The surface covered by this nanobody lay across the strands of ribosome-binding factor A from Alphaproteobacteria, taking in neighbouring loops and helices. It offered exposed leucines and tyrosines among polar and charged side chains. All structures and changes in binding described here came from computational prediction rather than laboratory measurement.

Target sequence: MAKPGKPGKGPSQRQLRVGELLRHELADIFSRQKIQDDVLEAHVITVTEVSISPDLRSAVAYILPLGGKGSKIVVKAARQHIPFIRSLLAKSINLKQVPLLNFEKDSAYDNSSHINEVLNNPHVQQDLQSDDDEGSESEL

Starting nanobody: QVQLQESGGGLVQAGGSLRLSCVASGRIDSRAQFVWFRQAPGKERKFVAAIYKEQTDRAESVKGRFTISRDNAKNTVHLQMNSLKPEDTAVYYCHSYSFRGRPSYWGKGTQVTVSS

Predicted complex (target, then binder):
């Protein structure tokens, strides 16, 4: 992901602001159960990131049911409702056009044993790639 | 820079109760989820219960017996464990995670042993 006017290849400030706006609104949609779907209603779903393209036309929302429980079926269910979710977003956000939206699972708990191995292994792999370098401002 | 410390484990007879605490030191994002996992010897770490703001979820195996709660003033998450069974014997770990790509945090664990 490229970012104009800043060193490296991270997202721009506008991408970060729009991404957080979408993350907040999607989190509200799930937490208030605005979608009639048995799978979605059976899980407590968090939205851990929204990554948005430089032209703001595409977005990927990463979702995580609590503890990673049922991540694959939750993502599948969320994808079935993308047109409706986009209609809800259109009503709640002040953008000229709602981005094309997709959902991916956050893999944090799928690799919990690997996370422990990485933390306990002195040969932690360095990663210099820019889209994972410190998108720095979503949290103080 | 966040540290999680579990406490409240111990030895208890079947049918008994324990209350685990997980105290966080340092700054925790207000949108973090907290999860209790447990690990029996030689087995994989398994989900027990989780809390995100006021919303909770639990593994089916502990439904009706375990309750997770959060005291934001004390930066503490609790796991109330009632009607304990020998199969609940494990090291219980507290975990916190908030945003993709941000650090997550694990406690060192607390041992729970349920005798028959």

Residues are numbered sequentially along each chain, not by an antibody scheme. At the start, the binder's Gln33, Ala50 and Tyr52 gathered around target Leu66, while its third complementarity-determining region (CDR3) reached target Thr48, Glu49, Asp106 and Tyr109. Each design was made from and compared with the current lead, initially this starting sequence.

## Design 1: R58I

Binder Arg58, in CDR2, only grazed target Lys69. Replacing it with isoleucine left predicted binding about the same, and the mutation was not kept. Ile58 grazed the same lysine, while the pose shifted and binder Arg31 stopped packing against target Arg23. The charge at position 58 probably mattered little.

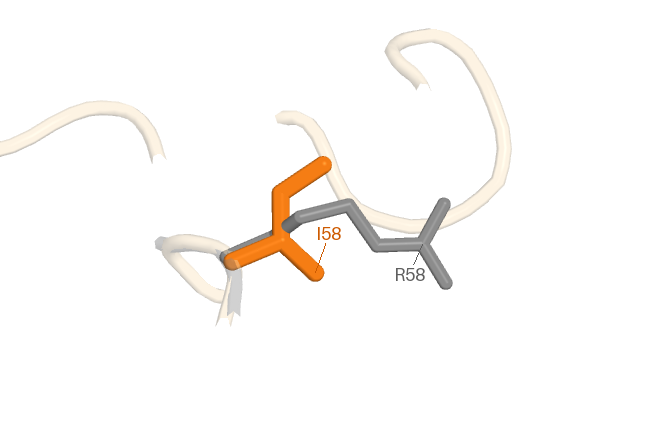
R58I is shown with the old side chain gray and the new one orange; target residues, blue in close-ups, are too distant to appear. Here and below, any dashes link polar atoms that lie close in one sampled model; the text goes by what most predictions agree on, which may be fewer bonds.

## Design 2: A32K and Q55D

Binder Ala32 in CDR1 had no consistent target contact, and Gln55 in CDR2 rested against target Val44. With lysine and aspartate in their places, the design was predicted to bind far worse. It could not be placed reliably on the target. A charge beside valine may have been costly, or lysine may have disturbed CDR1, but the two effects could not be separated.

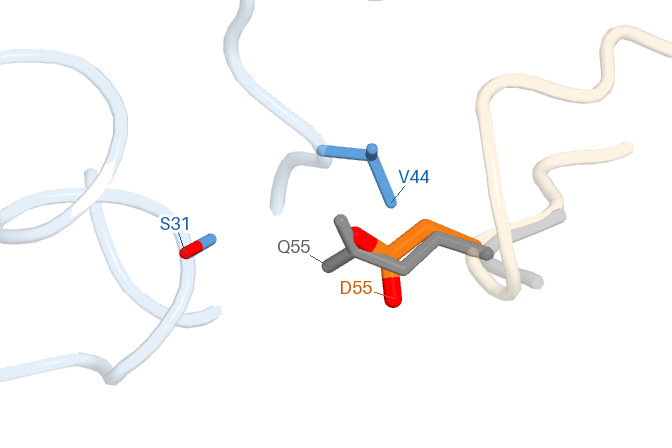
Q55D is overlaid on the earlier pose, near target Ser31 and Val44.

## Design 3: D29Q

Binder Asp29, in CDR1, made no lasting contact with the target. Exchanging it for neutral glutamine was predicted to strengthen binding, and this design became the current lead. The pose shifted, but Gln29 found no steady partner either, so its contacts did not explain the gain. Removing a negative charge near the target's acidic tail was one possible reason.

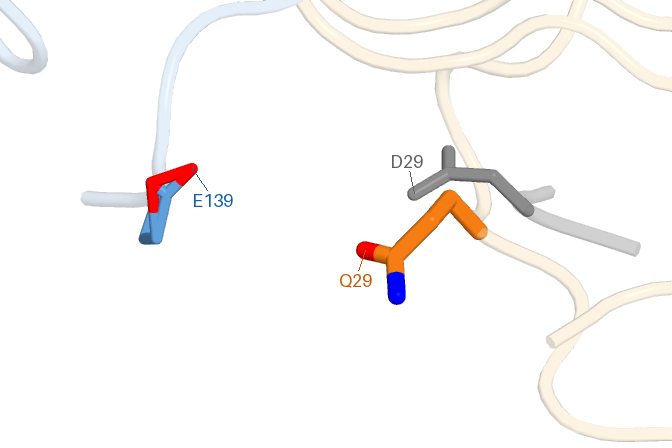
D29Q is shown with target Glu139.

## Design 4: I51E and Y97E

Binder Ile51 in CDR2 brushed target Leu66, while Tyr97 in CDR3 packed against target Leu64, Asp106 and Ala108 and hydrogen-bonded to Asp106. Glutamate at both positions was far inferior by the score. No reliable pose emerged. Replacing an aromatic ring with an acid beside Asp106 plausibly cost packing and added repulsion, although I51E could also have contributed.

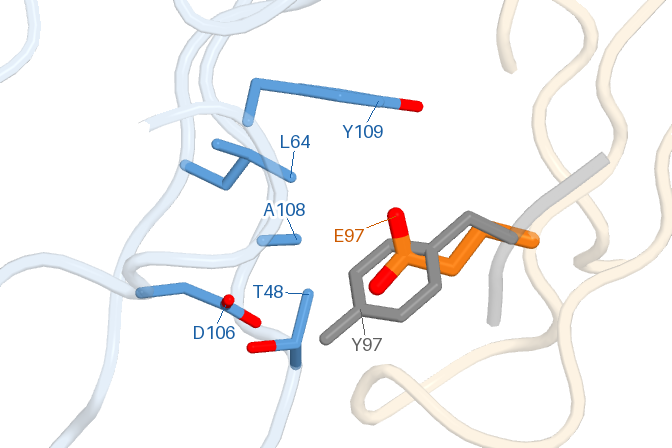
Y97E is overlaid on the earlier pose among target Thr48, Leu64, Asp106, Ala108 and Tyr109.

## Design 5: R100P and G101S

Binder Arg100 in CDR3 formed a backbone-to-backbone hydrogen bond with target Thr48 and a salt bridge with Glu49, packing against both and against Tyr62 and Asp106. Its neighbour Gly101 had no steady contact. Changing them to proline and serine was expected to reduce affinity.

Pro100 scarcely reached Thr48. The shifted pose added contacts from binder Arg45, Phe99 and Arg102 to target Leu119, Thr48 and Glu49, respectively, apparently without compensating. Proline's lack of both charge and a backbone NH may have mattered, as may the loss of glycine's flexibility.

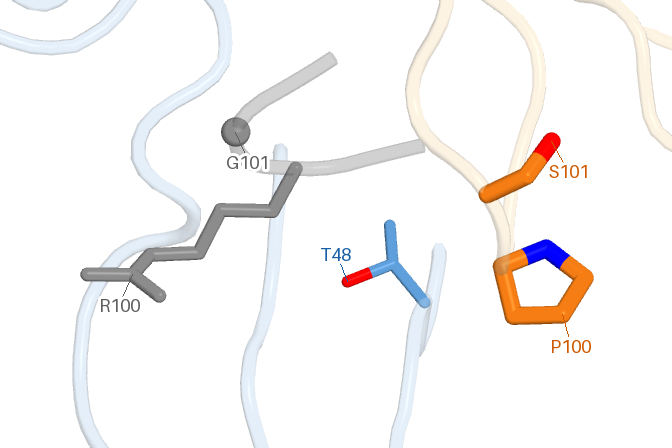
R100P and G101S are shown with target Thr48.

## Design 6: Q33Y

In the current lead, CDR1 Gln33 hydrogen-bonded to target Thr46 and lay against Leu66. Tyrosine here was predicted to weaken binding greatly. The nanobody adopted a different pose, with Tyr33 against target Ser53, Asp55 and Ser58 and hydrogen-bonded to Asp55. The move suggested that the ring fitted poorly at the original site.

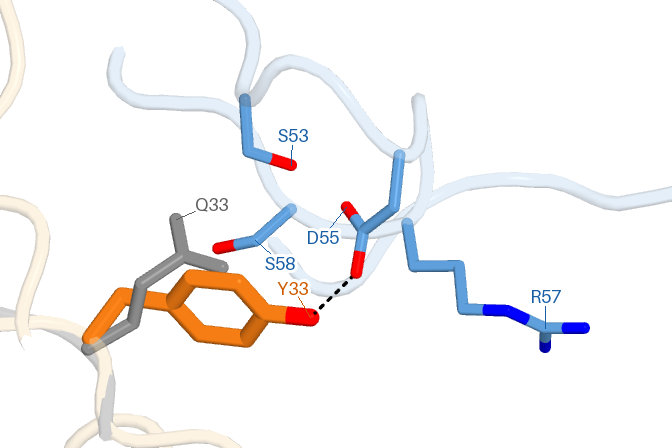
Q33Y is shown in the new pose with target Ser53, Asp55, Arg57 and Ser58.

## Design 7: Q33F

Phenylalanine replaced the same binder glutamine, the partner of target Thr46 and Leu66. This design was predicted to bind far worse than the current lead, and its placement was uncertain. With both aromatic residues faring badly, ring bulk or loss of the glutamine amide seemed a likelier cause than tyrosine's hydroxyl.

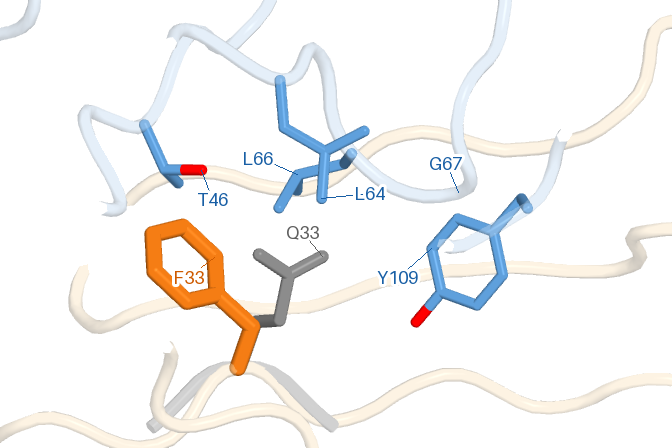
Q33F is overlaid on the earlier pose with target Thr46, Leu64, Leu66, Gly67 and Tyr109.

## Design 8: S98A

Binder Ser98, in CDR3, made only glancing contact with target Thr48. Alanine was about equal by the score, so the current lead stood. Ala98 kept that light touch, though a shift in pose separated binder Phe47 from target Lys69. The serine hydroxyl appeared dispensable.

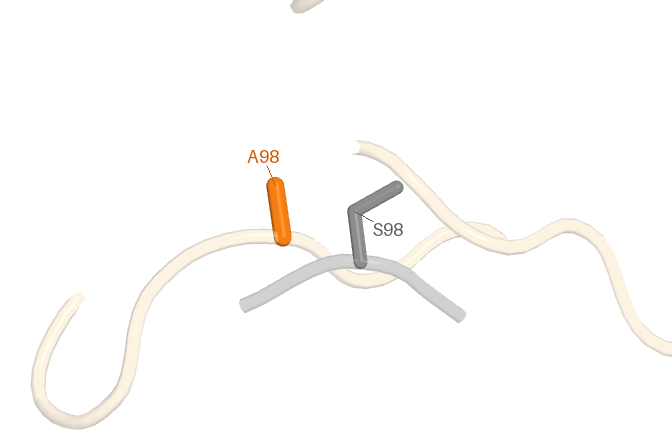
S98A is shown with no target residue close enough to draw.

## Design 9: R31L

Binder Arg31 in CDR1 formed a salt bridge with target Glu20, hydrogen-bonded to the backbone of Thr48 and lay against Arg23 despite their like charges. Leucine was expected to reduce affinity sharply, and yielded no dependable pose. Losing the polar interactions probably outweighed any relief from charge repulsion.

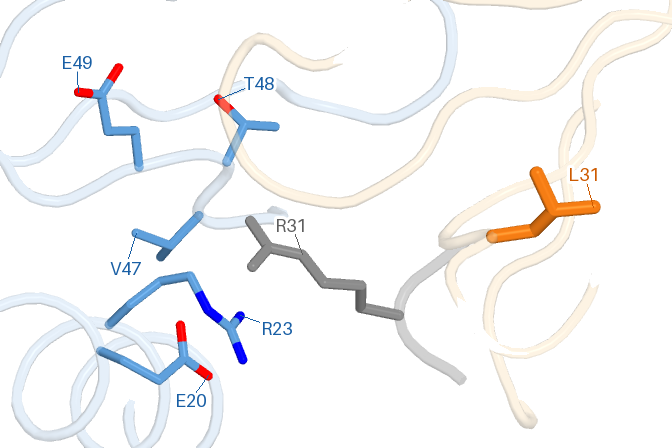
R31L is overlaid on the earlier pose with target Glu20, Arg23, Val47, Thr48 and Glu49.

## Design 10: A50L

The methyl group of binder Ala50, in CDR2, sat against target Leu66. Enlarging it to leucine gave a design that was inferior by the score. Leu50 met target Arg57 and Leu100 in a different pose. Although two leucines can pack well together, the original site probably lacked the room.

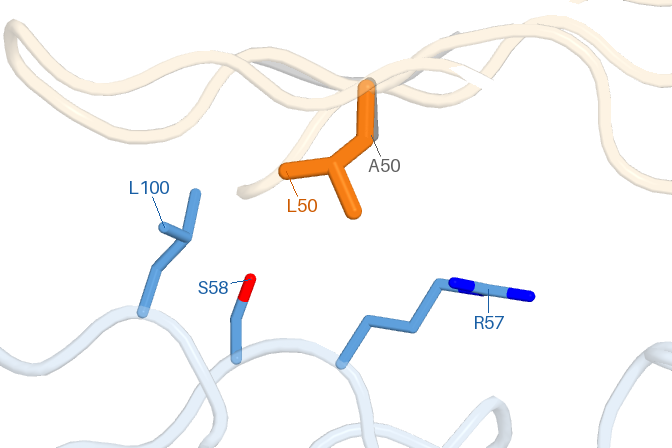
A50L is shown in the new pose with target Arg57, Ser58 and Leu100.

## Design 11: R100V and R102S

Of these two CDR3 arginines, Arg100 engaged target Thr48, Glu49, Tyr62 and Asp106, whereas Arg102 had no steady partner. Valine and serine together were predicted to weaken binding substantially. Val100 still touched Glu49 and Tyr62, but the salt bridge and backbone hydrogen bond were gone, and Ser102 remained unengaged. As the pose shifted, binder His95 also lost its hydrogen bond to target Tyr109. Removing two positive charges near an acidic patch was a likely cause, with neither mutation isolated.

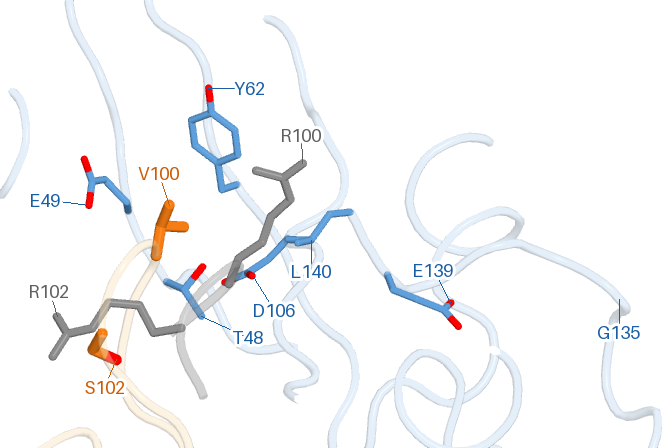
R100V and R102S are shown with target residues including Thr48, Glu49, Tyr62 and Asp106.

## Design 12: D57Q and S98K

Binder Asp57 in CDR2 formed a salt bridge with target Lys69, and binder Ser98 skimmed target Thr48. The design carrying glutamine and lysine was far inferior by the score. In a different pose, Gln57 packed against target Ser31 and Val44 and hydrogen-bonded to the Ile45 backbone, while Lys98 made no steady contact. The lost salt bridge, the long new CDR3 side chain or both could have been responsible.

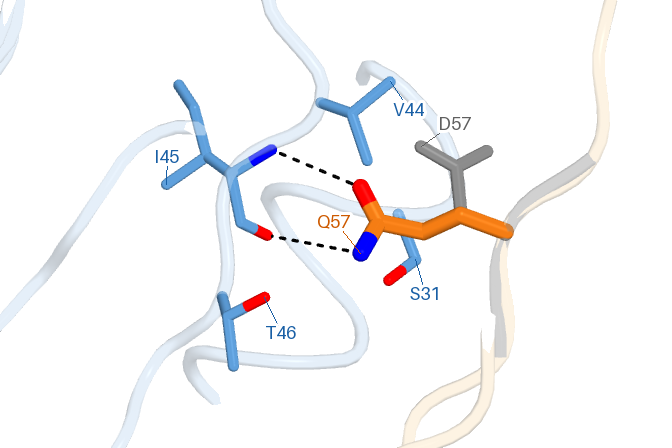
D57Q is shown in the new pose with target Ser31, Val44, Ile45 and Thr46.

## Design 13: S98D

Aspartate replaced binder Ser98, which lightly touched target Thr48. A large reduction in affinity was predicted, and the complex had no trustworthy arrangement. So slight a contact could hardly explain this. Since alanine had been tolerated, the position may have needed a small, neutral residue to preserve the loop's shape.

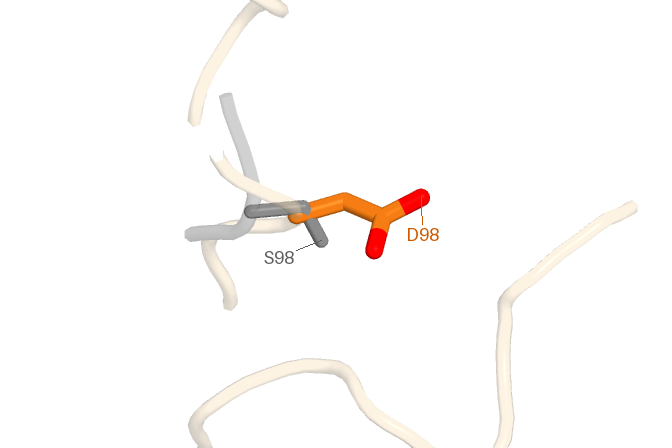
S98D is overlaid on the earlier pose, with no target residue close enough to draw.

## Design 14: Y52W

Binder Tyr52, in CDR2, lay against target Thr46 and Leu66. With tryptophan there, the nanobody was predicted to bind far worse. Trp52 kept both partners and added target Ser31, so the contacts alone did not account for the loss. The pose shifted, perhaps because the larger ring disturbed the surrounding fit.

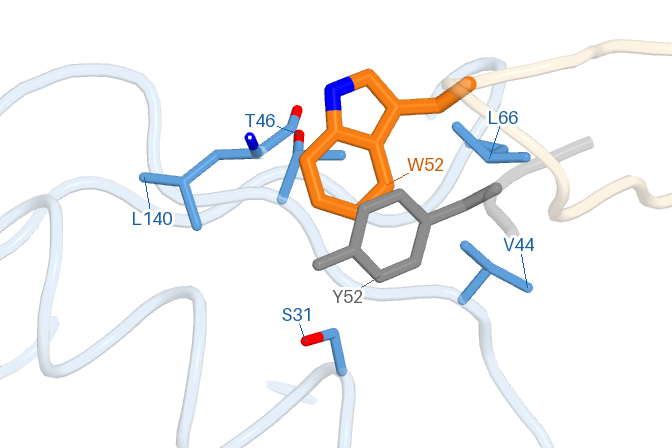
Y52W is shown with target Ser31, Val44, Thr46, Leu66 and Leu140.

## Design 15: G101H

Binder Gly101 sat in CDR3 without a regular target partner. Histidine was predicted to weaken binding. His101 just reached target Glu49, but in the shifted pose binder Arg45 left target Ile115, and binder His95 lost its hydrogen bond to target Tyr109. Glycine may have allowed a backbone turn that other residues resist, which would also fit design 5.

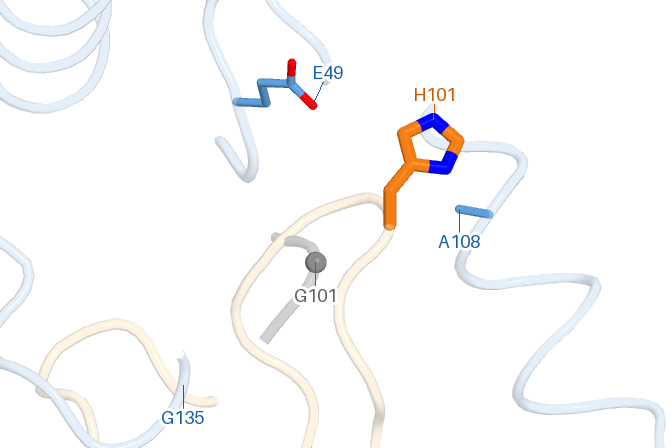
G101H is shown with target Glu49, Ala108 and Gly135.

## Design 16: V35A and P103A

Binder Val35 in CDR1 packed against target Gly67, while Pro103 in CDR3 had no steady contact. Alanine at both positions was expected to enhance affinity, making this the current lead.

Neither alanine contacted the target consistently. Instead, the pose shifted, binder Phe99 settled against target Thr46 and Thr48, and binder Arg102 formed a salt bridge with target Glu49. In exchange, the binder lost Arg31's salt bridge to target Glu20, His95's hydrogen bond to target Tyr109 and Arg100's packing against target Thr48. A less constrained CDR3 or reduced bulk at position 35 may have allowed this reseating, but neither mutation was tested alone.

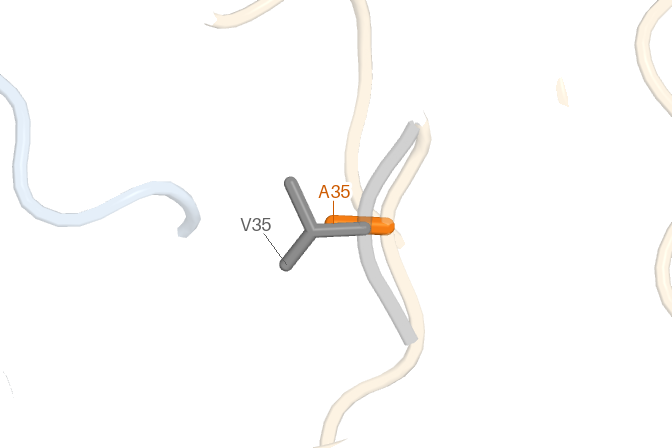
V35A is shown in the new pose, with no target residue close enough to draw.

## What the target favored

The best design overall was design 16, carrying D29Q, V35A and P103A. It was predicted to bind far better than the starting nanobody, with a confidently modelled interface.

Final nanobody: QVQLQESGGGLVQAGGSLRLSCVASGRIQSRAQFAWFRQAPGKERKFVAAIYKEQTDRAESVKGRFTISRDNAKNTVHLQMNSLKPEDTAVYYCHSYSFRGRASYWGKGTQVTVSS

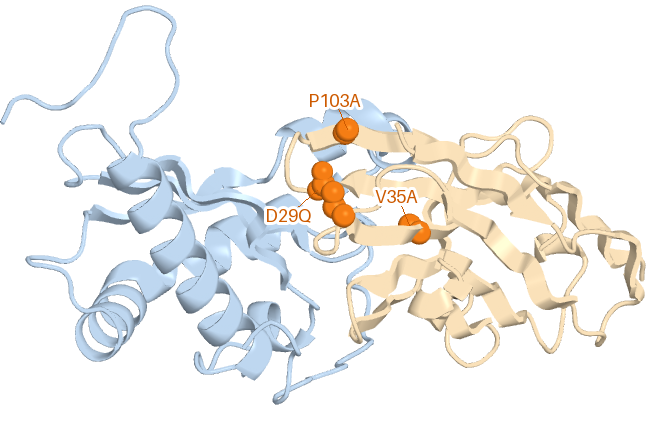
The final complex is shown with the target pale blue, the binder pale orange and the D29Q, V35A and P103A side chains as orange spheres.

None of the retained substitutions made steady target contact, which suggested that they acted indirectly. The final interface rested on binder Gln33, Ala50, Tyr52 and Asp57 around target Leu66, and on binder Gln33, His95 and Tyr97 at target Tyr109. Binder Phe99 covered target Thr46 and Thr48, and binder Arg31 hydrogen-bonded to the Thr48 backbone. Binder Arg102, taking over from Arg100, paired with target Glu49 and Asp106, while framework Arg45 and Phe47 added packing.

The predictions favored a binder with arginine at 31, glutamine at 33, a small side chain at 50, tyrosine at 52, a small neutral residue at 98 and glycine at 101. Less directly, through contacts and paired mutations, they supported aromatic residues at 97 and 99 and a CDR3 arginine facing the acidic patch, along with the alanine pair at 35 and 103. They preferred glutamine to aspartate at 29. They argued against adding bulk around target Leu66, introducing acids into CDR3 or stripping that loop of its arginines.